Target, p53 and DNA damage-regulated protein 1 from Mortierellaceae (possibly one domain of it): MELVSNLQKRELVAEDILTNKELIVDYDRRRNSNREALSKLKKELSQEKKVWVNLGDMFIKMPKENVEKMIKKDQTTLDEEIADIRETMKQKVVELEQLEGGDGSKSRAFQLKGMK
Starting binder, a nanobody: QVQLVESGGGLVQAGDSLRLSCAASGRDSVIRFTGWFRQALGKEREFVAVIRLKDDKTYYTDSVKGRFTISRDNAKNTVYLQMNSLKPEDTAVYYCARLRYPPPPFGGYSGPNAYWGQGTQVTVSS

Here is the predicted structure of the unmutated complex.
């Protein structure tokens, strides 16, 4: 029972690591989209006081400065979240290494054989 | 998979208060935000209030600031929305959400990166 429980826990931790990597990719894609939007507001829309914003089912015209402020706040949040996810992943890798050593086996081949 | 159950909705008069609750069960290690969205008839679902699970930092849409308060009970895996000074404009179905992403600054929140409850109706008569 303990060995089976350890293998299941190792699989959950490994899945968490992979899922967090995918989350960082998604967050970074949103940061890049935000960066492009801010660049457009500064360059192509530099003379505009208000800009159109898509809310999904409608467009509204908002002051450009408010839109920039909202996007910059989003960038700050995303930066913070990415840093936290990276720290969480480091902790999960350490946890996985400890679990791999706890059953007397630390072999990647053991995991790759697909334990059941 | 995460399951969400909302409660606390109802019919009230302008100026009244309501408290919504949302209990969650299940596991998803990448959920980073929880909170409330609402959908008025004929409109897209919109962000109301969320709380960041890491440190309980709160975020509110401008129209509810000062009137609504989000909080949570970690031991019960439950999030609350205290709604004070309700207005007819607050009439909507309120949805509890667990989110992988912060609410976007624009647009409605849709897609597979969130878990949603069934919704609870809040109706504010004038």
């Amino acid at each position: 029972m303990e060995l089976v429980s350890n293998l299941q826990k190792r699989e959950l931790v490994a899945e968490d690591i992979l899922t967090n990597k995918e989350l960082i990719v998604d967050y970074d894609r949103r940061r890049n989209s935000n960066r492009e939007a801010l660049s457009k507001l500064k360059k192509e829309l530099s003379q505009e006081k208000k800009v159109w914003v898509n809310l999904g089912d409608m467009f509204i015209k908002m002051p450009k400065e408010n839109v920039e402020k909202m996007i910059k706040k989003d960038q700050t949040t995303l930066d913070e979240e990415i840093a936290d996810i990276r720290e969480t992943m480091k902790q999960k890798v350490v946890e996985l290494e400890q679990l791999e050593g706890g059953d007397g086996s630390k072999s990647r081949a053991f995991q790759l054989k697909g334990m059941k | 998979q995460v399951q969400l159950v909302e409660s606390g909705g109802g019919l009230v008069q302008a100026g009244d208060s309501l408290r919504l609750s949302c209990a969650a069960s299940g596991r998803d290690s990448v959920i980073r935000f929880t909170g409330w969205f609402r959908q008025a008839l004929g409109k897209e679902r919109e962000f109301v209030a969320v709380i960041r699970l890491k440190d309980d930092k709160t975020y509110y849409t401008d129209s509810v600031k000062g009137r609504f308060t989000i909080s949570r009970d970690n031991a019960k895996n439950t999030v609350y929305l205290q709604m004070n000074s309700l207005k007819p404009e607050d009439t909507a179905v309120y949805y509890c959400a667990r989110l992988r992403y912060p609410p976007p600054p624009f647009g409605g929140y849709s897609g597979p990166n969130a878990y949603w409850g069934q919704g609870t109706q809040v109706t504010v008569s004038s």

Numbering runs sequentially along each chain as shown, so it isn't a standard antibody scheme. Everything below, poses and outcomes alike, is computed by a structure prediction model, not measured, and may not reflect real binding.

The site is mostly helical and carries two kinds of surface. One is acidic: target Asp16, Glu80, Glu81 and Asp84. The other is greasy: target Val53, Met62, Val67, Met70 and Ile71, with Leu23, Tyr27 and Leu78 nearby. In the starting model, binder Arg27 and Ser29 (CDR1) reach Asp16, Arg32 (CDR1) pairs with Glu81 and Asp84, Arg52 (CDR2) with Glu80 and Glu81, and Lys54 (CDR2) with Asp84. In CDR3, Tyr101 and Pro102 lie along the helices, while Phe106 fills the greasy pocket.

Each step is compared with the reference, the best design so far. Only a superior design replaces it.

Step 1 is Val30Trp + Pro103Arg, and the pair is inferior by the score. Val30 (CDR1) packs against target Thr19 and Leu23; Pro103 (CDR3) offers a backbone hydrogen bond to target Arg30. The model settles on no clear placement for either new residue. Tryptophan may be too large for a spot that valine fills, but the two substitutions can't be separated. The reference stays.

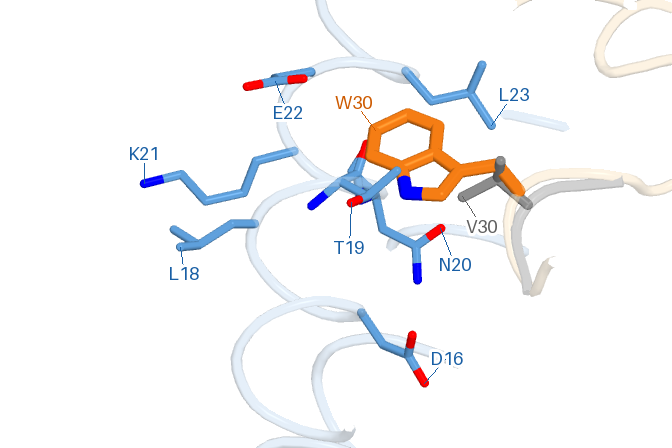
Val30Trp laid onto the earlier design's pose, near target Thr19 and Leu23; old side chain gray, new one orange, target residues blue. In every panel, a dashed line is a polar contact in that particular model; the text follows the consensus of the predictions, so the two can differ.

Step 2, Gly107Thr, is inferior by the score. This CDR3 glycine sits lightly against target Asn54, Leu55 and Gly56; threonine keeps only a slight touch on Leu55. Elsewhere, Val30 loses Leu23, Glu44 loses Gly56, and Pro103 loses its backbone bond to Arg30. The added bulk probably disturbs a close fit. The reference is unchanged.

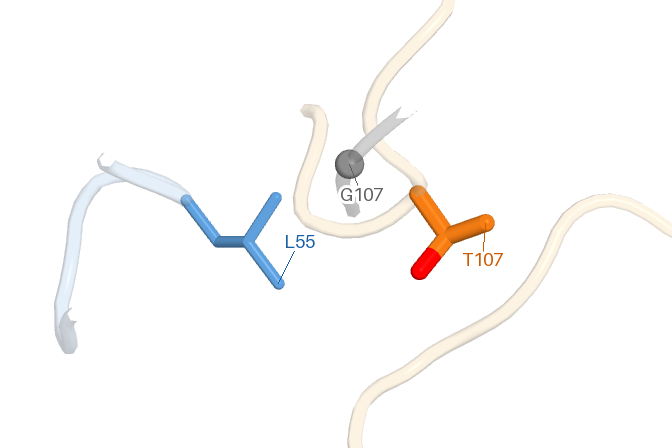
Gly107Thr near target Leu55, with the old binder laid onto the new pose.

Step 3 is Lys54Thr, also inferior by the score. Lys54 forms a salt bridge with target Asp84 and packs against it. Threonine is shorter and uncharged, and manages only a hydrogen bond there, which is likely a poorer match for an acidic patch. Arg27 and Ser29 lose Asp16 too, although binder Lys57 and Tyr59 pick up Glu80 and Glu81. The substitution is dropped.

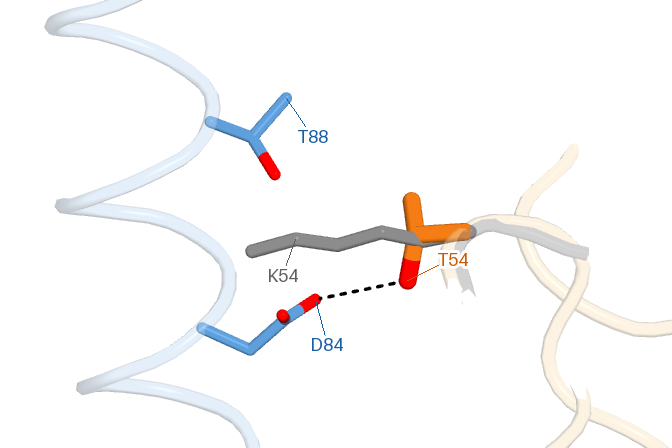
Lys54Thr near target Asp84 and Thr88, with the old binder laid onto the new pose.

Step 4 combines Arg32Met + Tyr101Phe, which is inferior by the score. Arg32 holds target Glu81 and Asp84 and packs on Ile85; Tyr101 packs on Leu23, Asp26 and Tyr27, with a hydrogen bond to Asp26. Neither replacement gets a reliable pose. On chemistry alone, methionine can't pair with the acids and phenylalanine can't make tyrosine's hydrogen bond, but which matters more is unknown. The reference holds.

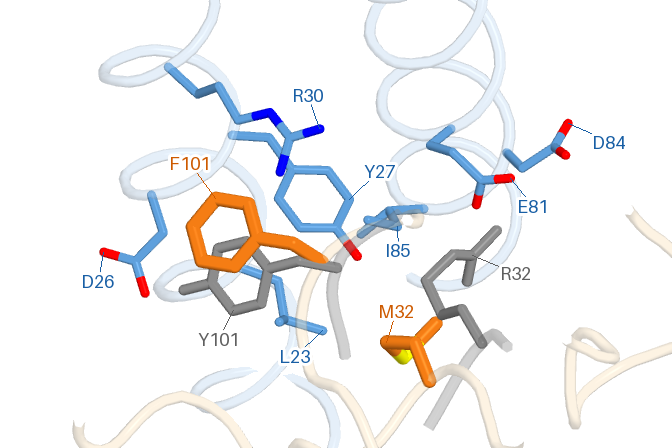
Arg32Met and Tyr101Phe, with target Leu23, Asp26, Tyr27, Glu81 and Asp84 among the residues drawn.

With Arg100Tyr + Pro102Phe, step 5 is far inferior by the score. Arg100 gives a backbone hydrogen bond to target Tyr27. Pro102 packs on Tyr27, Thr77 and Leu78 and bonds to Arg30 through its backbone. The new residues have no dependable placement, so the contacts can't explain the drop; two larger aromatic rings may simply crowd this stretch. Neither is kept.

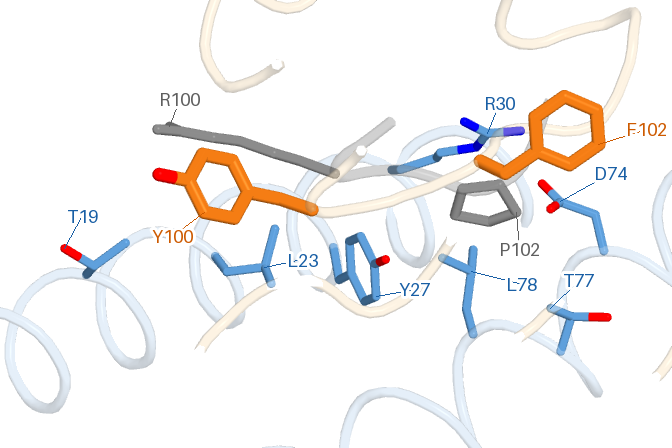
Arg100Tyr and Pro102Phe, with target Tyr27, Arg30, Thr77 and Leu78 among the residues drawn.

Step 6, Tyr101Gly + Gly108Pro, is superior by the score and becomes the reference. Glycine gives up all of Tyr101's side-chain contacts with Leu23, Asp26 and Tyr27, leaving a backbone hydrogen bond to Tyr27. Pro108 still only grazes the target, at Leu55 and Gly56. Arg27's salt bridge with Asp16 also goes. On paper this is a net loss of contacts, so they don't explain the gain, and the two substitutions can't be credited separately.

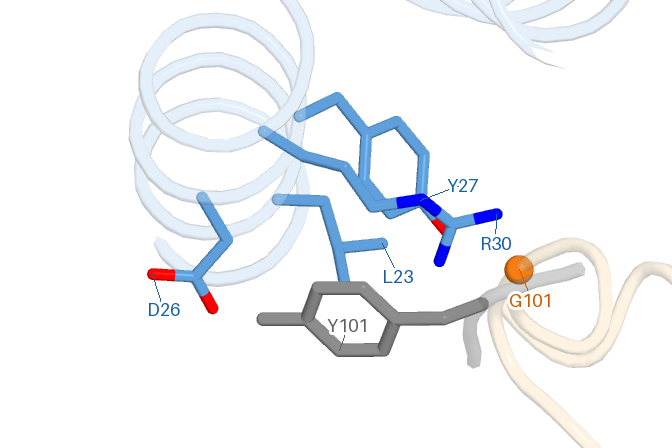
Tyr101Gly near target Leu23, Asp26, Tyr27 and Arg30.

Step 7 tries Lys54Asp + Pro103Ile on the new reference and is far inferior by the score. Lys54 pairs with target Asp84, so aspartate puts a negative charge where the target is already negative, and repulsion is a reasonable suspect. Pro103 again starts with its backbone bond to Arg30. No firm pose exists for either new residue, so isoleucine's share stays open. The reference remains as it was.

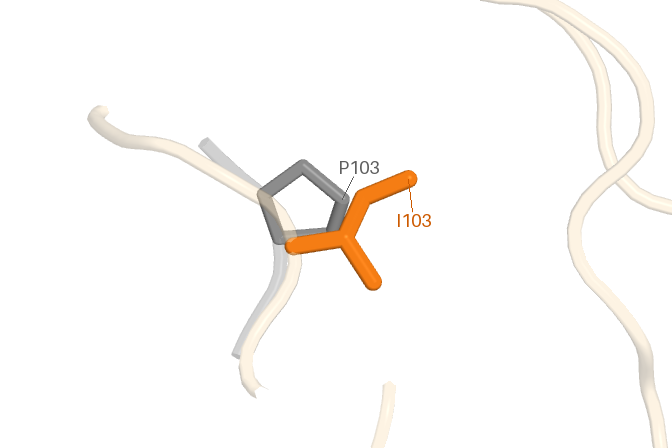
Pro103Ile, with no target residue close enough to be drawn.

Step 8 is Pro103Asp + Asn113Tyr, and it too is far inferior by the score. Pro103 has the backbone bond to target Arg30, and Asn113 (CDR3) lightly brushes Leu23 and Asp26. The model is unsure where both replacements go. The contacts therefore offer no explanation, nor do they show which substitution does the harm. Both are discarded.

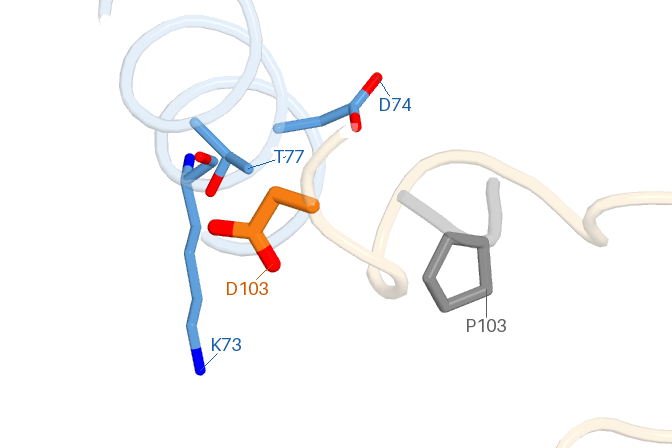
Pro103Asp laid onto the earlier design's pose, near target Lys73, Asp74 and Thr77.

Step 9, Lys54Arg, is superior by the score and becomes the reference. Lysine pairs with target Asp84 alone; arginine pairs with both Glu81 and Asp84 and still packs on Asp84. The positive charge is kept, and the larger charged group probably serves two acids better than one. As a lone substitution, it earns the credit itself.

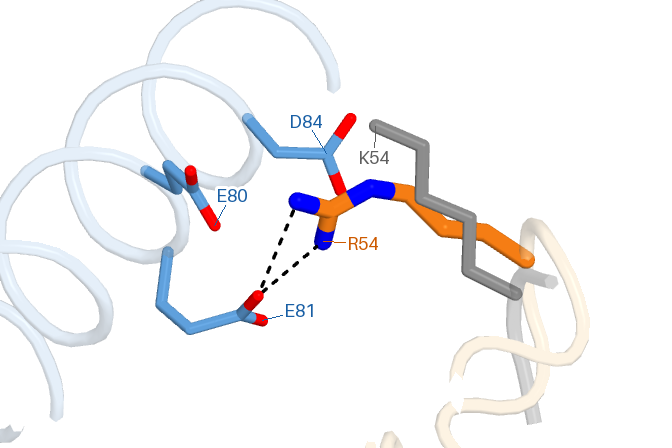
Lys54Arg near target Glu80, Glu81 and Asp84.

Step 10 is Thr34Met, which is level with the reference by the score. Position 34 (CDR1) has no steady contact with the target before or after, which fits the lack of effect. The reference keeps threonine.

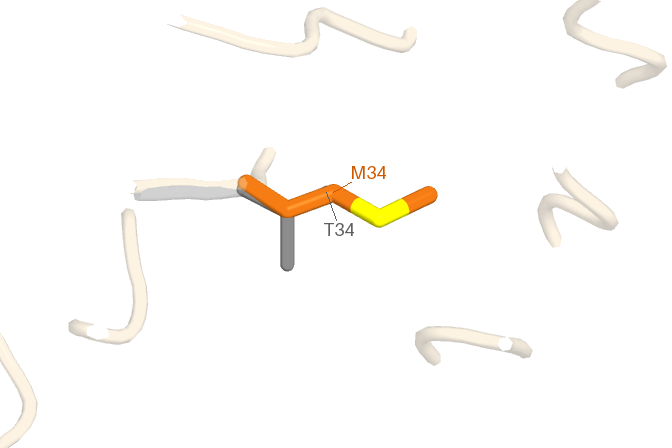
Thr34Met, with no target residue close enough to be drawn.

Step 11, Val30Ile + Gly101Leu, is superior by the score and is carried forward. Isoleucine keeps valine's packing on target Thr19 and adds Asn20. Leu101 trades glycine's backbone bond to Tyr27 for side-chain packing on Asp26 and Tyr27, and Pro102 now packs on Arg30 as well. The extra greasy surface plausibly helps, though the shares of the two substitutions are unknown.

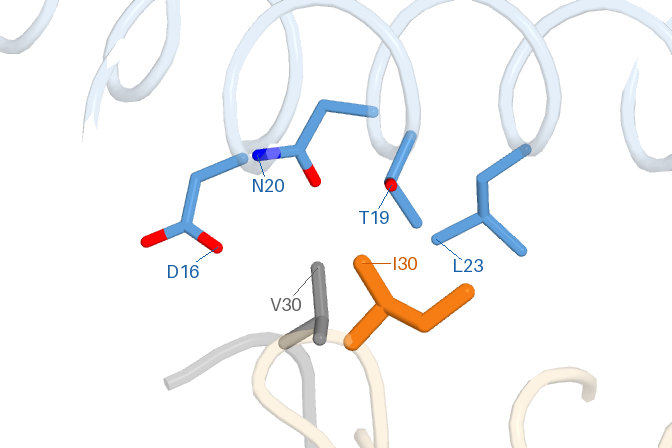
Val30Ile near target Asp16, Thr19, Asn20 and Leu23.

Step 12, Pro104Ile, is far inferior by the score. Pro104 (CDR3) only grazes target Arg30, and isoleucine grazes Arg30 and Asp74. Meanwhile Glu44 stops packing on Asp57 and Pro105 on Asp74. Those losses look too modest to account for so large a drop. Proline stays.

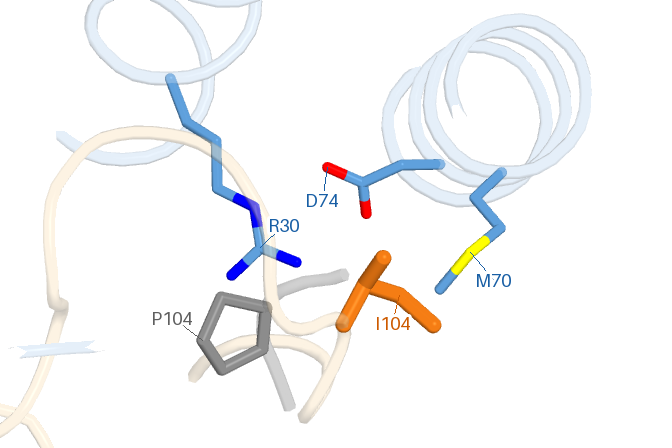
Pro104Ile near target Arg30, Met70 and Asp74.

Step 13 pairs Pro102Ser + Pro108Met and is far inferior by the score. Pro102 packs on target Tyr27, Arg30, Thr77 and Leu78. Serine keeps the backbone bond to Arg30, adds one to Tyr27 and gains a side-chain hydrogen bond to Arg30, but loses all that packing; Met108 has no steady contact. A small polar side chain probably can't replace proline's greasy surface, although Pro108Met may share the blame. The reference stands.

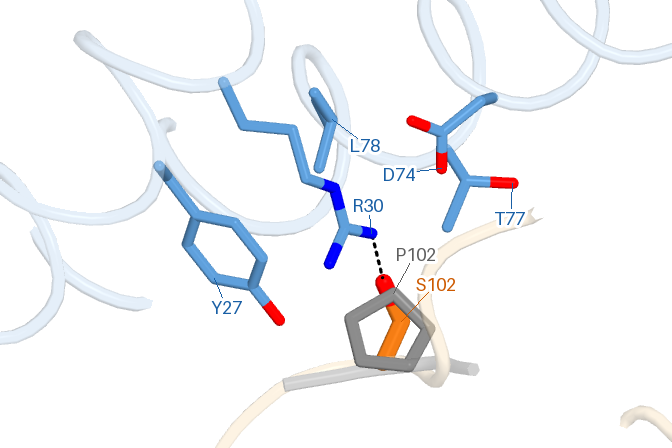
Pro102Ser near target Tyr27, Arg30, Asp74, Thr77 and Leu78.

For step 14, Phe33Val + Gly107Arg, the result is far inferior by the score. Phe33 (CDR1) packs on target Glu81, and Gly107 lies lightly along Asn54, Leu55 and Gly56. Neither new side chain is placed with confidence. Arginine's size is a likely problem at a position where glycine sits close to the target, but valine's part can't be ruled out. Both are rejected.

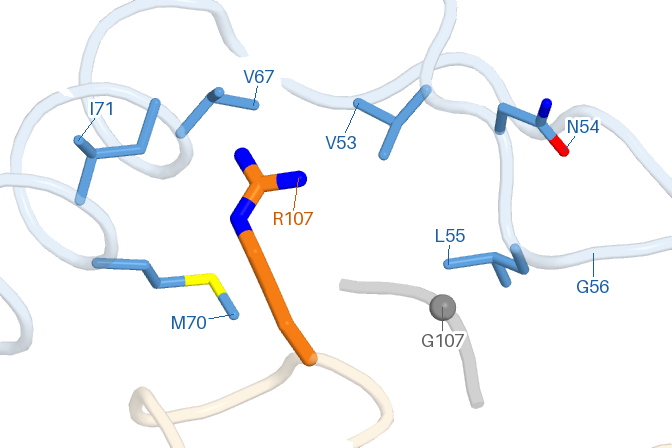
Gly107Arg laid onto the earlier design's pose, with target Asn54, Leu55 and Gly56 among the residues drawn.

Step 15, Leu101Tyr, restores the starting residue in the new context and is far inferior by the score. Leu101 packs on target Asp26 and Tyr27, while the returning tyrosine gets no trustworthy pose. Its contacts therefore can't say why, but with nothing else altered, the preference for leucine here is clear in the prediction.

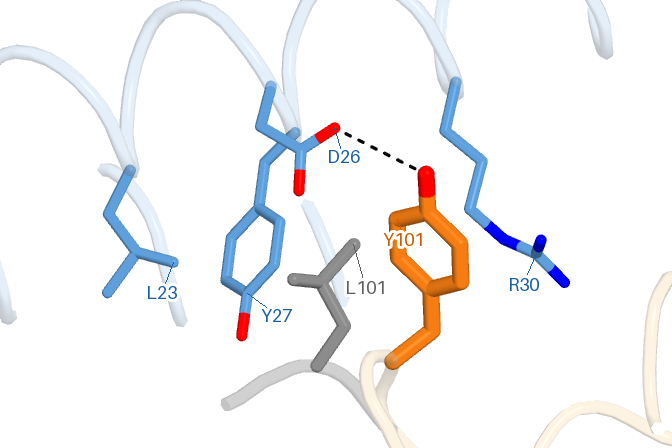
Leu101Tyr near target Leu23, Asp26, Tyr27 and Arg30.

Step 16 is Arg54Lys + Pro102Arg, far inferior by the score. Lys54 keeps a salt bridge with target Asp84, but the one with Glu81 goes. Arg102 gains salt bridges with Asp74 and Glu81, yet it sits close to target Arg30, loses proline's packing on Tyr27 and Leu78, and coincides with Arg32 losing Glu81. Repulsion between like charges may outweigh the new pairs. The reference is untouched.

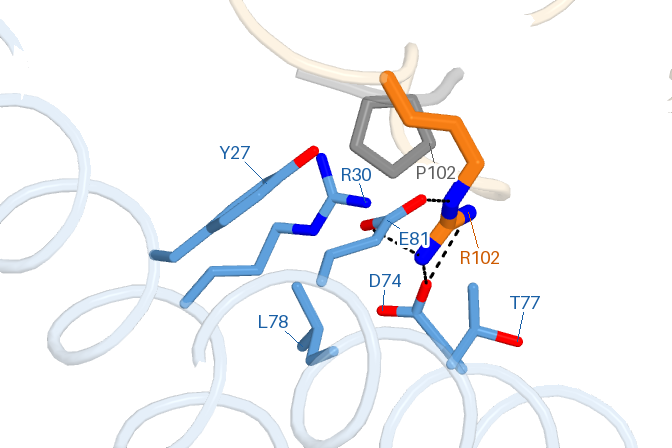
Pro102Arg near target Tyr27, Arg30, Asp74, Thr77, Leu78 and Glu81.

Step 17, Arg52Tyr, is far inferior by the score. Arg52 forms salt bridges with target Glu80 and Glu81; tyrosine packs on Thr77 instead. Binder Tyr59 gains packing on Lys73, and Pro103 regains its backbone bond to Arg30, but neither makes up for the change. Losing a positive charge that faces two acids is the likely reason.

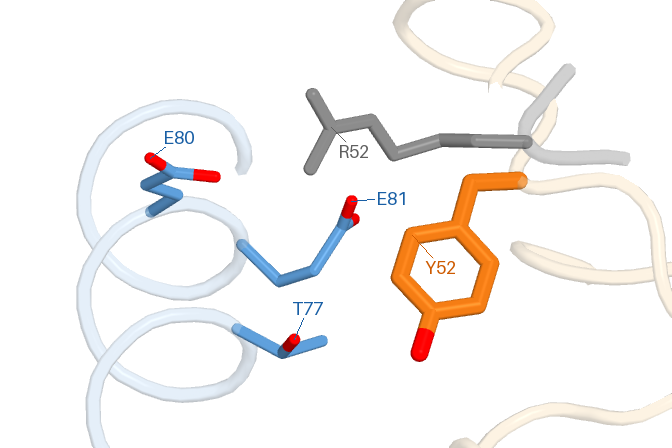
Arg52Tyr near target Thr77, Glu80 and Glu81.

Step 18 is Pro102Val, inferior by the score. Valine keeps the backbone bond to target Arg30, gains one to Tyr27, and packs on Tyr27, Thr77 and Glu81, but no longer on Arg30 or Leu78. Ser29 loses Asp16, and Arg54 loses its salt bridge with Glu81. Valine is greasy too, so polarity isn't the issue; the poorer contacts around it may be.

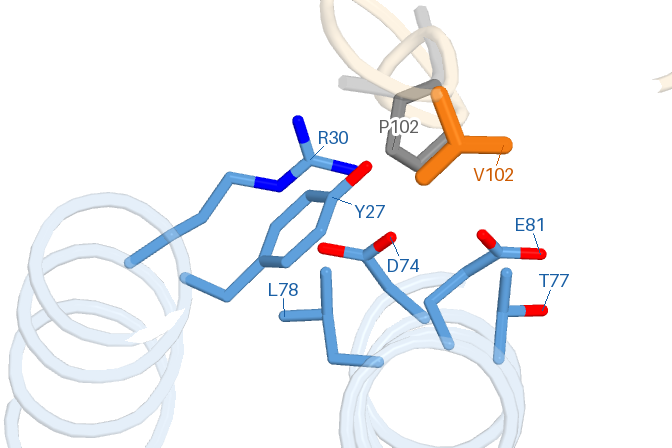
Pro102Val near target Tyr27, Arg30, Asp74, Thr77, Leu78 and Glu81.

The best design overall is therefore the reference set at step 11. It carries Val30Ile, Lys54Arg, Tyr101Leu and Gly108Pro relative to the start, and is far superior to it by the score.

Best design: QVQLVESGGGLVQAGDSLRLSCAASGRDSIIRFTGWFRQALGKEREFVAVIRLRDDKTYYTDSVKGRFTISRDNAKNTVYLQMNSLKPEDTAVYYCARLRLPPPPFGPYSGPNAYWGQGTQVTVSS

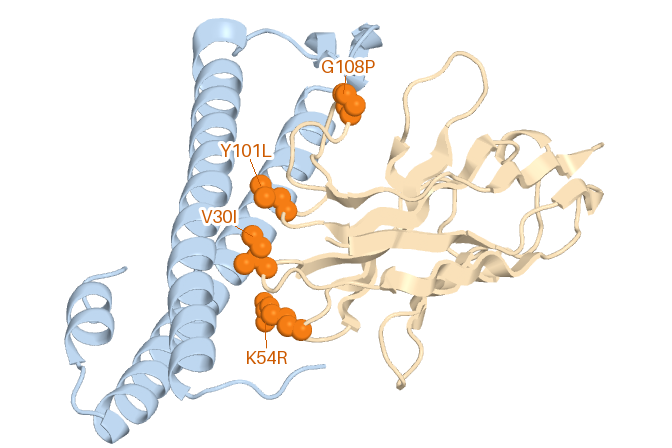
The whole final complex, with the target pale blue, the binder pale orange, and the side chains that differ from the start as orange spheres.

So what does this target want from a binder? The predictions favor positive charge facing its acids. Arginine at 52 and 54 has the clearest support: tyrosine at 52 is far inferior, and at 54 arginine beats lysine, which beats threonine. Arg32 does similar work, though its only substitution came with another. Avoid negative charge at 54, with the caveat that aspartate was tried only in a pair.

Along the helices, the predictions favor modest greasy side chains. Leucine at 101 clearly beats tyrosine in the final context, and isoleucine at 30 is part of a superior pair. Proline at 102 outdoes valine on its own, and phenylalanine, serine and arginine all appear in far inferior pairs. Keep proline at 104, where isoleucine alone does badly. Proline at 103 is also the safer choice, though every alternative there arrived with a second substitution.

Glycine at 107 is best left alone: threonine is inferior, and arginine belongs to a far inferior pair. Phe106 is never varied, so its importance is inferred only from its packing in the greasy pocket of Val53, Met62, Val67, Met70 and Ile71. A large aromatic side chain seems to suit that pocket. Position 34 touches nothing steadily, and changing it to methionine makes no difference.